Biochemist: The target is a spore coat protein from Clostridium.

Target sequence: MNLLQAYTAQQVEQLELYQNVLRCCGYTPEKVKAITEMGGARHLEQQLCNLRGHVSYLYHHAPGWK

Starting minibinder: SMKRRILRLLDLIERMFSKLQQVANAFDNGDMRRAERKMRQATGFYNQIRGLIAHMKRLARRHPPTVATLNQILAMVEESHRKFHRRV

Structural biologist: Every structure and binding effect we discuss is a computed prediction, not a measurement.

Biochemist: What does Phe27Ile, in the binder's first helix, do?

Structural biologist: It is predicted to be harmless. Phe27 touches target Ile35 and makes a backbone hydrogen bond with target Tyr18. Isoleucine holds no lasting contact, and binder His63 loses target Trp65, so the contacts don't explain the tie. The parent, our running best, changes only when a variant beats it.

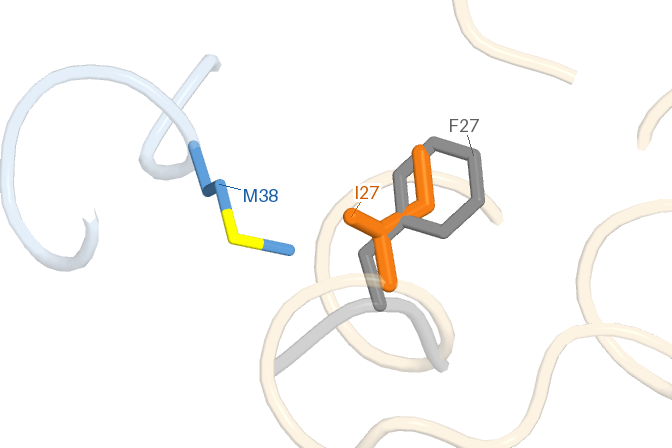
Phe27Ile near target Met38, with the old binder laid onto the new pose, the old side chain gray, the new one orange and the target blue. Dashes in these pictures mark polar contacts in a single prediction; a bond that most other predictions lack is treated as absent in the text.

Biochemist: And Arg87Met, in the third helix?

Structural biologist: Predicted affinity is about the same. Both side chains rest against target Ala34, Ile35 and Met38, which suggests that arginine's charge is dispensable here.

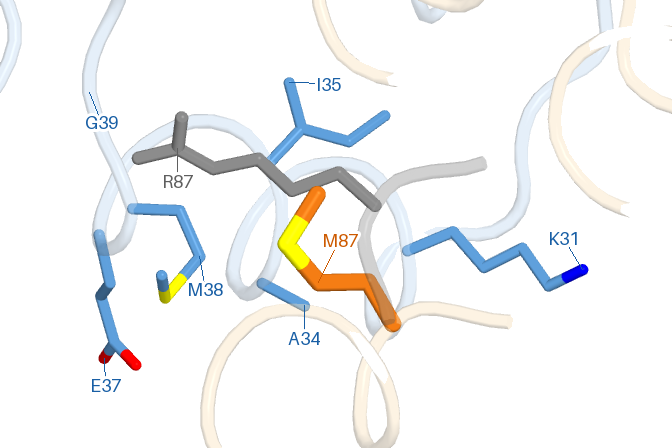
Arg87Met beside target Lys31, Ala34, Ile35 and Met38.

Biochemist: How does Ala60Val fare in the second helix?

Structural biologist: It comes out level in the prediction. Valine gives up alanine's contact with target Trp65. Binder His63 also loses that ring while binder Lys3 gains it, perhaps compensating.

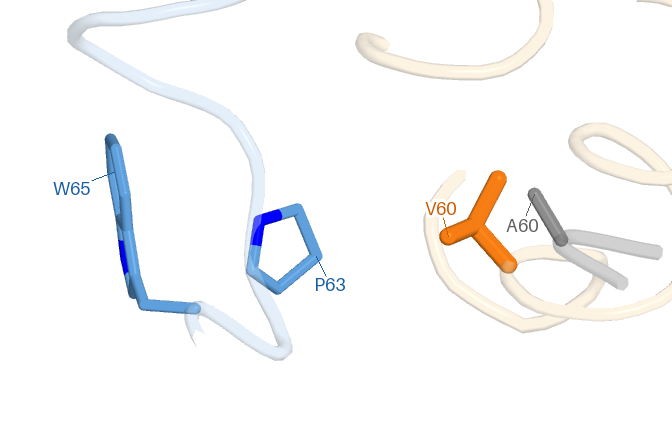
Ala60Val with target Pro63 and Trp65.

Biochemist: What about Glu36Met, in the same helix?

Structural biologist: The substitution is predicted to be neutral. Neither residue engages the target consistently, which probably explains why removing the charge matters little.

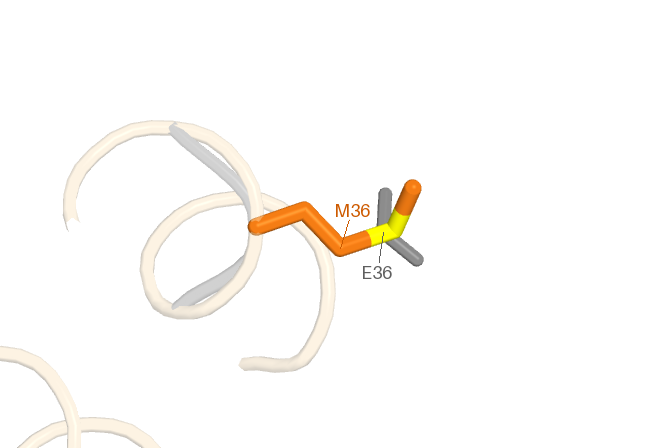
Glu36Met, with the old binder laid onto the new pose and no target residue nearby.

Biochemist: What happens with Glu14Leu, in the first helix?

Structural biologist: It is expected to reduce affinity. Glu14 lies against target Leu48 and forms a salt bridge with target Arg52. Leucine offers nonpolar surface but cannot pair with that charge. This is a likely cause, though the variant cannot be placed reliably enough to inspect its contacts.

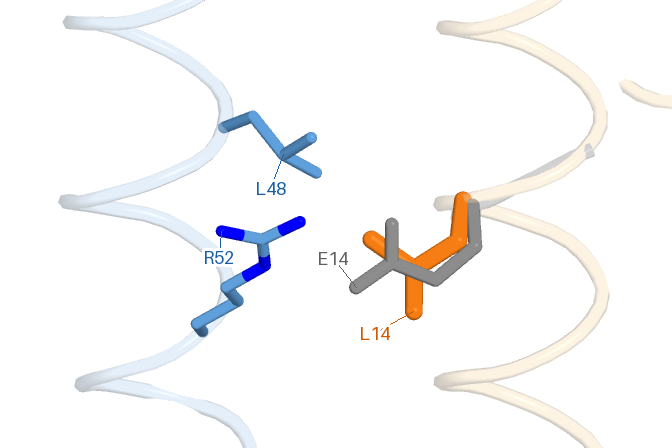
Glu14Leu laid onto the parent's pose, with target Leu48 and Arg52.

Biochemist: And Glu14Ser?

Structural biologist: That comes out behind in the prediction, with no dependable binding arrangement. Serine is polar but short and uncharged, so polarity alone apparently cannot replace a carboxylate that reaches target Arg52.

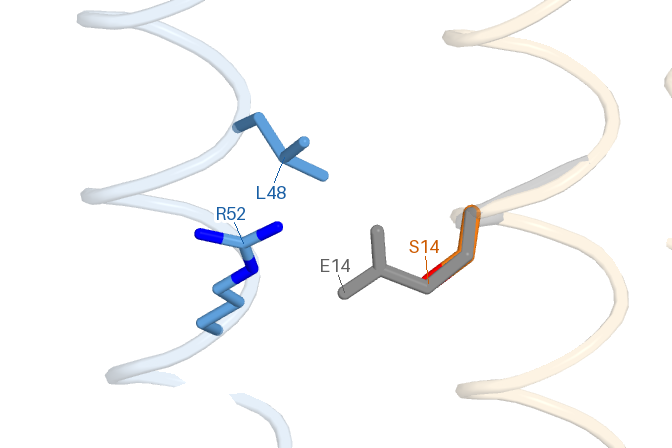
Glu14Ser laid onto the parent's pose, beside target Leu48 and Arg52.

Biochemist: What does Leu20Asp do, further along that helix?

Structural biologist: It is predicted to be harmful. Leu20 makes a hydrophobic contact with target Leu44, and with aspartate the binder's placement becomes uncertain. Burying a charge against leucine would plausibly cost hydration while supplying no partner.

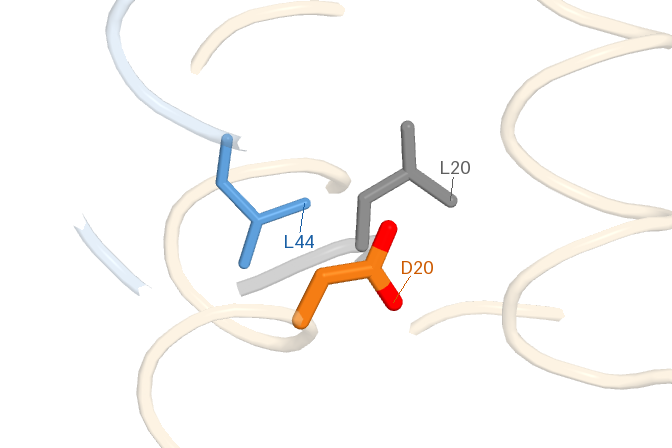
Leu20Asp with target Leu44.

Biochemist: How about Phe17His, one turn back?

Structural biologist: Affinity is expected to fall. Phe17 nestles among target Leu44, Gln47, Leu48 and Leu51. The variant yields no trustworthy complex, but histidine's smaller, more polar ring probably suits this leucine-rich patch poorly.

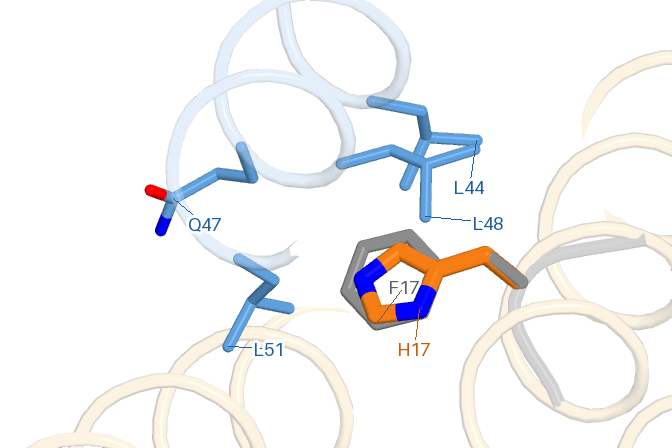
Phe17His laid onto the parent's pose, with target Leu44, Gln47, Leu48 and Leu51.

Biochemist: And Arg86Lys, in the third helix?

Structural biologist: It is predicted to be harmless. Arg86 only grazes target Glu37, so there seems little to lose when lysine keeps the charge but finds no regular partner. Binder His63 again parts from target Trp65 without evident cost.

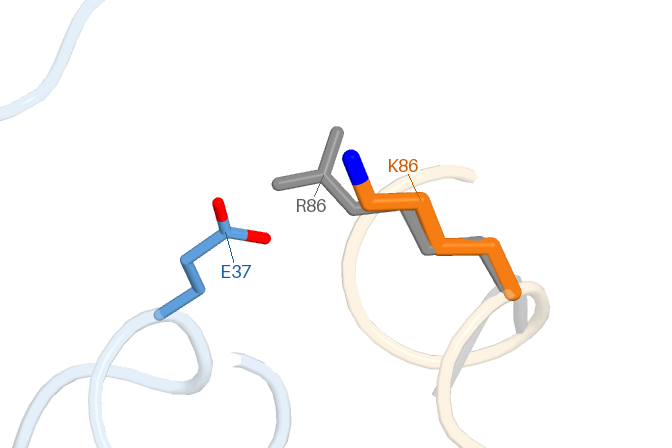
Arg86Lys near target Glu37, with the old binder laid onto the new pose.

Biochemist: What comes of Glu14Trp?

Structural biologist: This trial is predicted to be harmful, and its binding geometry is unresolved. A large aromatic now joins leucine and serine in falling short of glutamate. None can form the salt bridge to target Arg52, which points to charge as the missing feature.

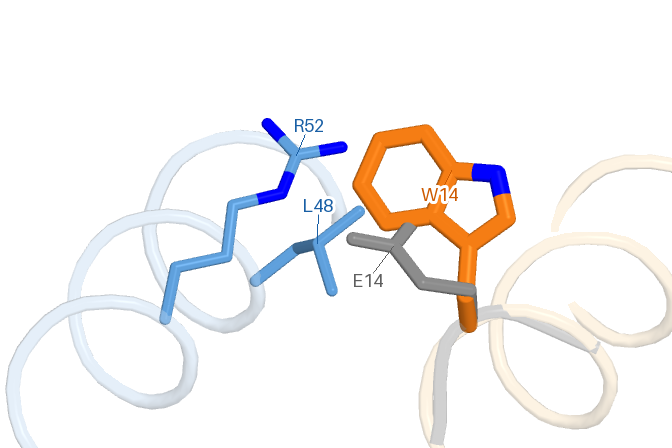
Glu14Trp laid onto the parent's pose, near target Leu48 and Arg52.

Biochemist: And Ile6Asn, early in the first helix?

Structural biologist: The prediction puts it behind the parent. Ile6 sits against target Leu58 and Tyr59. Asparagine leaves the docking in doubt, presumably because its amide is a poor substitute for hydrocarbon against those side chains.

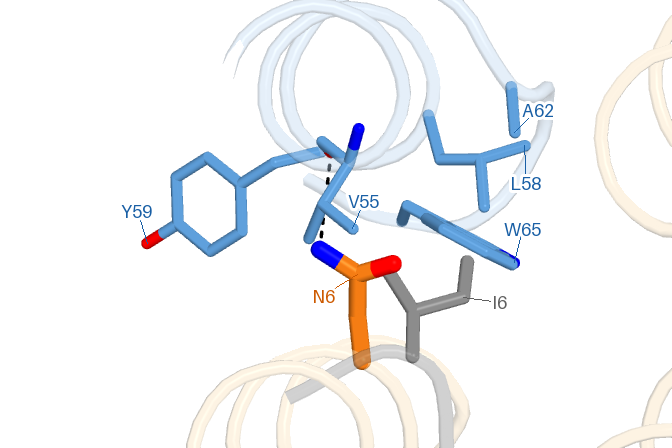
Ile6Asn with target Val55, Leu58, Tyr59, Ala62 and Trp65.

Biochemist: What does Phe84Thr do in the third helix?

Structural biologist: It is expected to enhance affinity, and this variant becomes the parent. Phe84 leans on target Met38 and Leu44, whereas threonine just brushes Leu44. Reduced contact doesn't explain a gain, although a smaller side chain might let this end of the helix settle more comfortably.

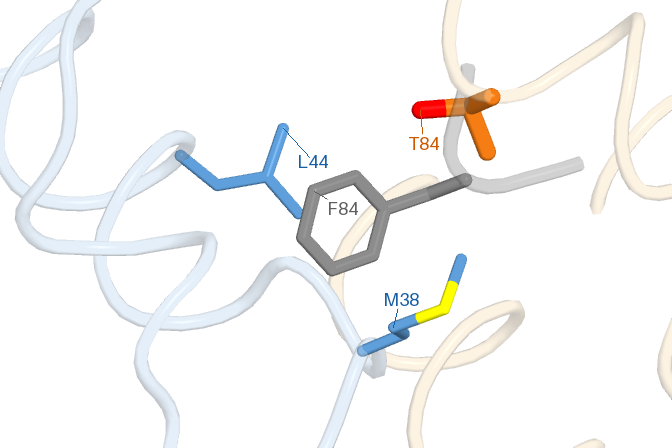
Phe84Thr with target Met38 and Leu44.

Biochemist: On that parent, how does Arg5Lys fare in the first helix?

Structural biologist: The prediction is essentially unchanged. Both residues are positively charged, and neither maintains contact with the target.

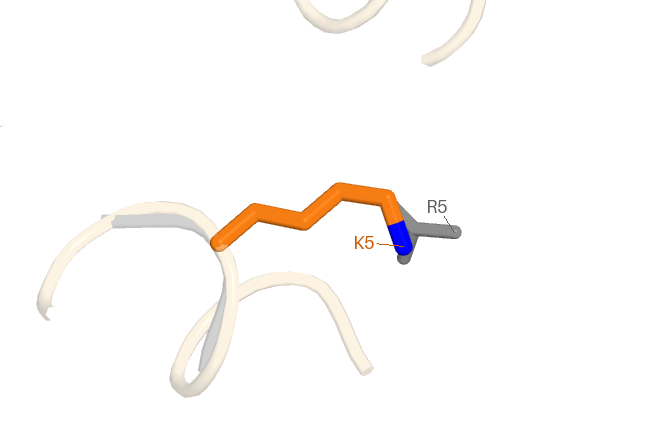
Arg5Lys, with the old binder laid onto the new pose and no target residue close enough to draw.

Biochemist: And Ile13Leu, in the same helix?

Structural biologist: It ties in the prediction. Isoleucine's contact with target Leu51 gives way to glancing ones with Leu48, Leu51 and Val55, and binder Ile73 loses target Val55. The site seems to tolerate this change of hydrophobic shape, but the parent keeps Ile13.

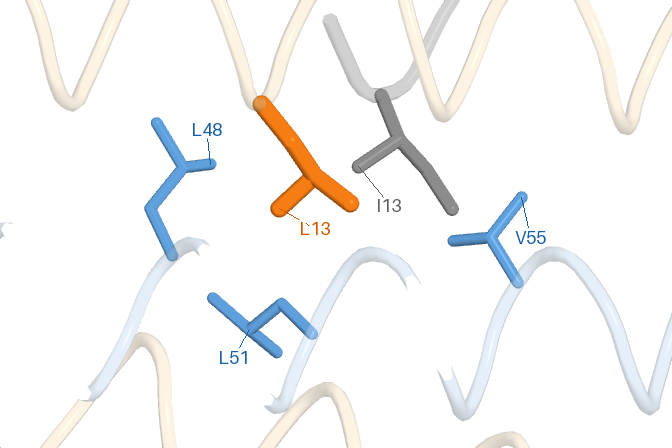
Ile13Leu among target Leu48, Leu51 and Val55.

Biochemist: What about Arg87Ala, near the binder's C-terminus?

Structural biologist: It is predicted to be helpful and is carried forward. In the Thr84 parent, Arg87 only skims target Met38 and Gly40. Alanine fits against target Ala34 and Ile35 and makes a backbone hydrogen bond with target Lys31.

Elsewhere, binder Ala24 gains target Gly40 and Ala41, and binder Phe27 gains a backbone hydrogen bond with target Tyr27, while binder Phe17 loses target Gln47. A small side chain may allow a closer approach. That would fit methionine's neutral result, though methionine appears on a different parent.

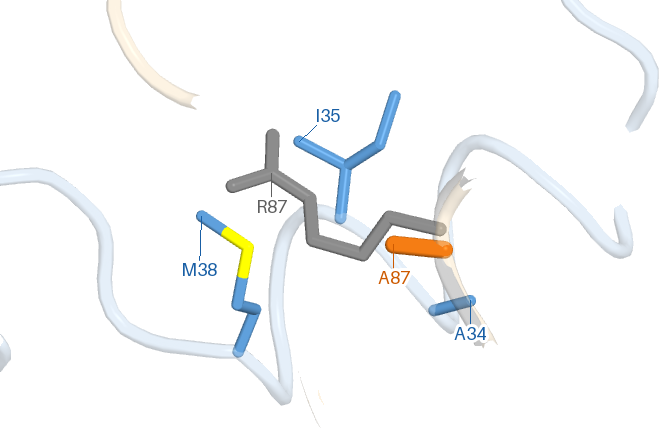
Arg87Ala near target Ala34, Ile35 and Met38, with the old binder laid onto the new pose.

Biochemist: How does Leu7Val do in the first helix?

Structural biologist: No real change in affinity is expected, so Leu7 stays. The shorter valine retains only a light touch on target Tyr59, where leucine makes fuller contact. Binder Thr69 meanwhile picks up target His54, possibly offsetting that.

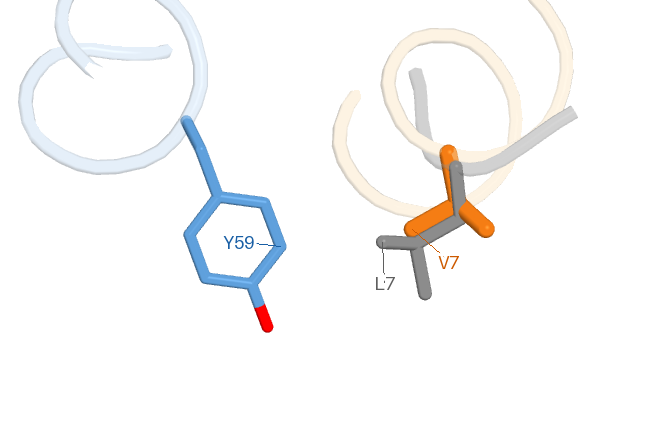
Leu7Val beside target Tyr59.

Biochemist: And Phe27Leu?

Structural biologist: It comes out ahead in the prediction and is kept. Leucine preserves the backbone hydrogen bond with target Tyr27 and the contact with target Ile35, but drops target Met38, while binder Gln21 gains target Ala41. Leucine may fit more easily than the ring. Isoleucine's earlier tie could reflect either its different branching or its different parent.

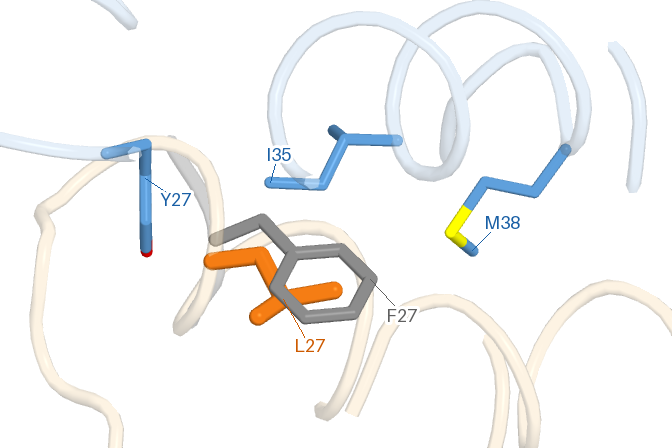
Phe27Leu with target Tyr27, Ile35 and Met38.

Biochemist: Which design is best overall?

Structural biologist: Phe27Leu + Phe84Thr + Arg87Ala, which comes out far ahead of the start in the prediction and has a confidently modelled interface.

Its sequence: SMKRRILRLLDLIERMFSKLQQVANALDNGDMRRAERKMRQATGFYNQIRGLIAHMKRLARRHPPTVATLNQILAMVEESHRKTHRAV

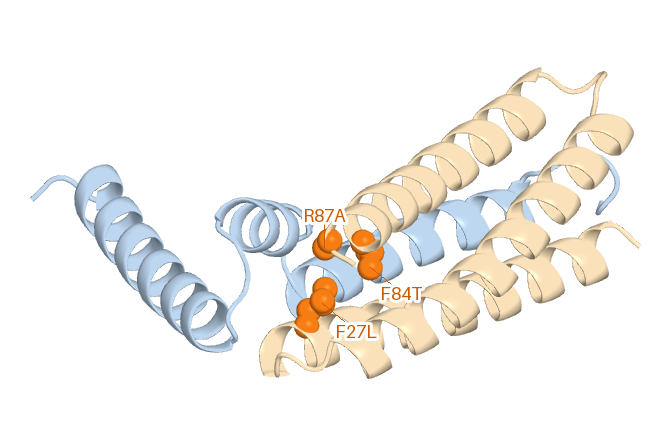
The final complex, with the target pale blue, the binder pale orange and the Phe27Leu + Phe84Thr + Arg87Ala side chains as orange spheres.

Biochemist: So what does this target want from a binder?

Structural biologist: The predictions favor a hydrophobic face on the binder's first helix: Ile6 against target Leu58 and Tyr59, Phe17 among target Leu44, Leu48 and Leu51, and Leu20 against target Leu44. Beside that face, they favor glutamate at binder position 14, paired with target Arg52. Binder Ile73, Met76 and Val77 extend the nonpolar surface around target Leu51, though no trial tests them.

Near target Ile35 and Met38, the predictions favor less bulk: leucine at binder position 27, threonine at 84, which meets Met38 in the final model, and alanine at 87. Each is assessed on top of the substitutions kept before it, so their benefits may be linked. The changes to avoid, by these predictions, are polar or charged replacements at binder positions 6, 17 and 20, and loss of the negative charge at 14.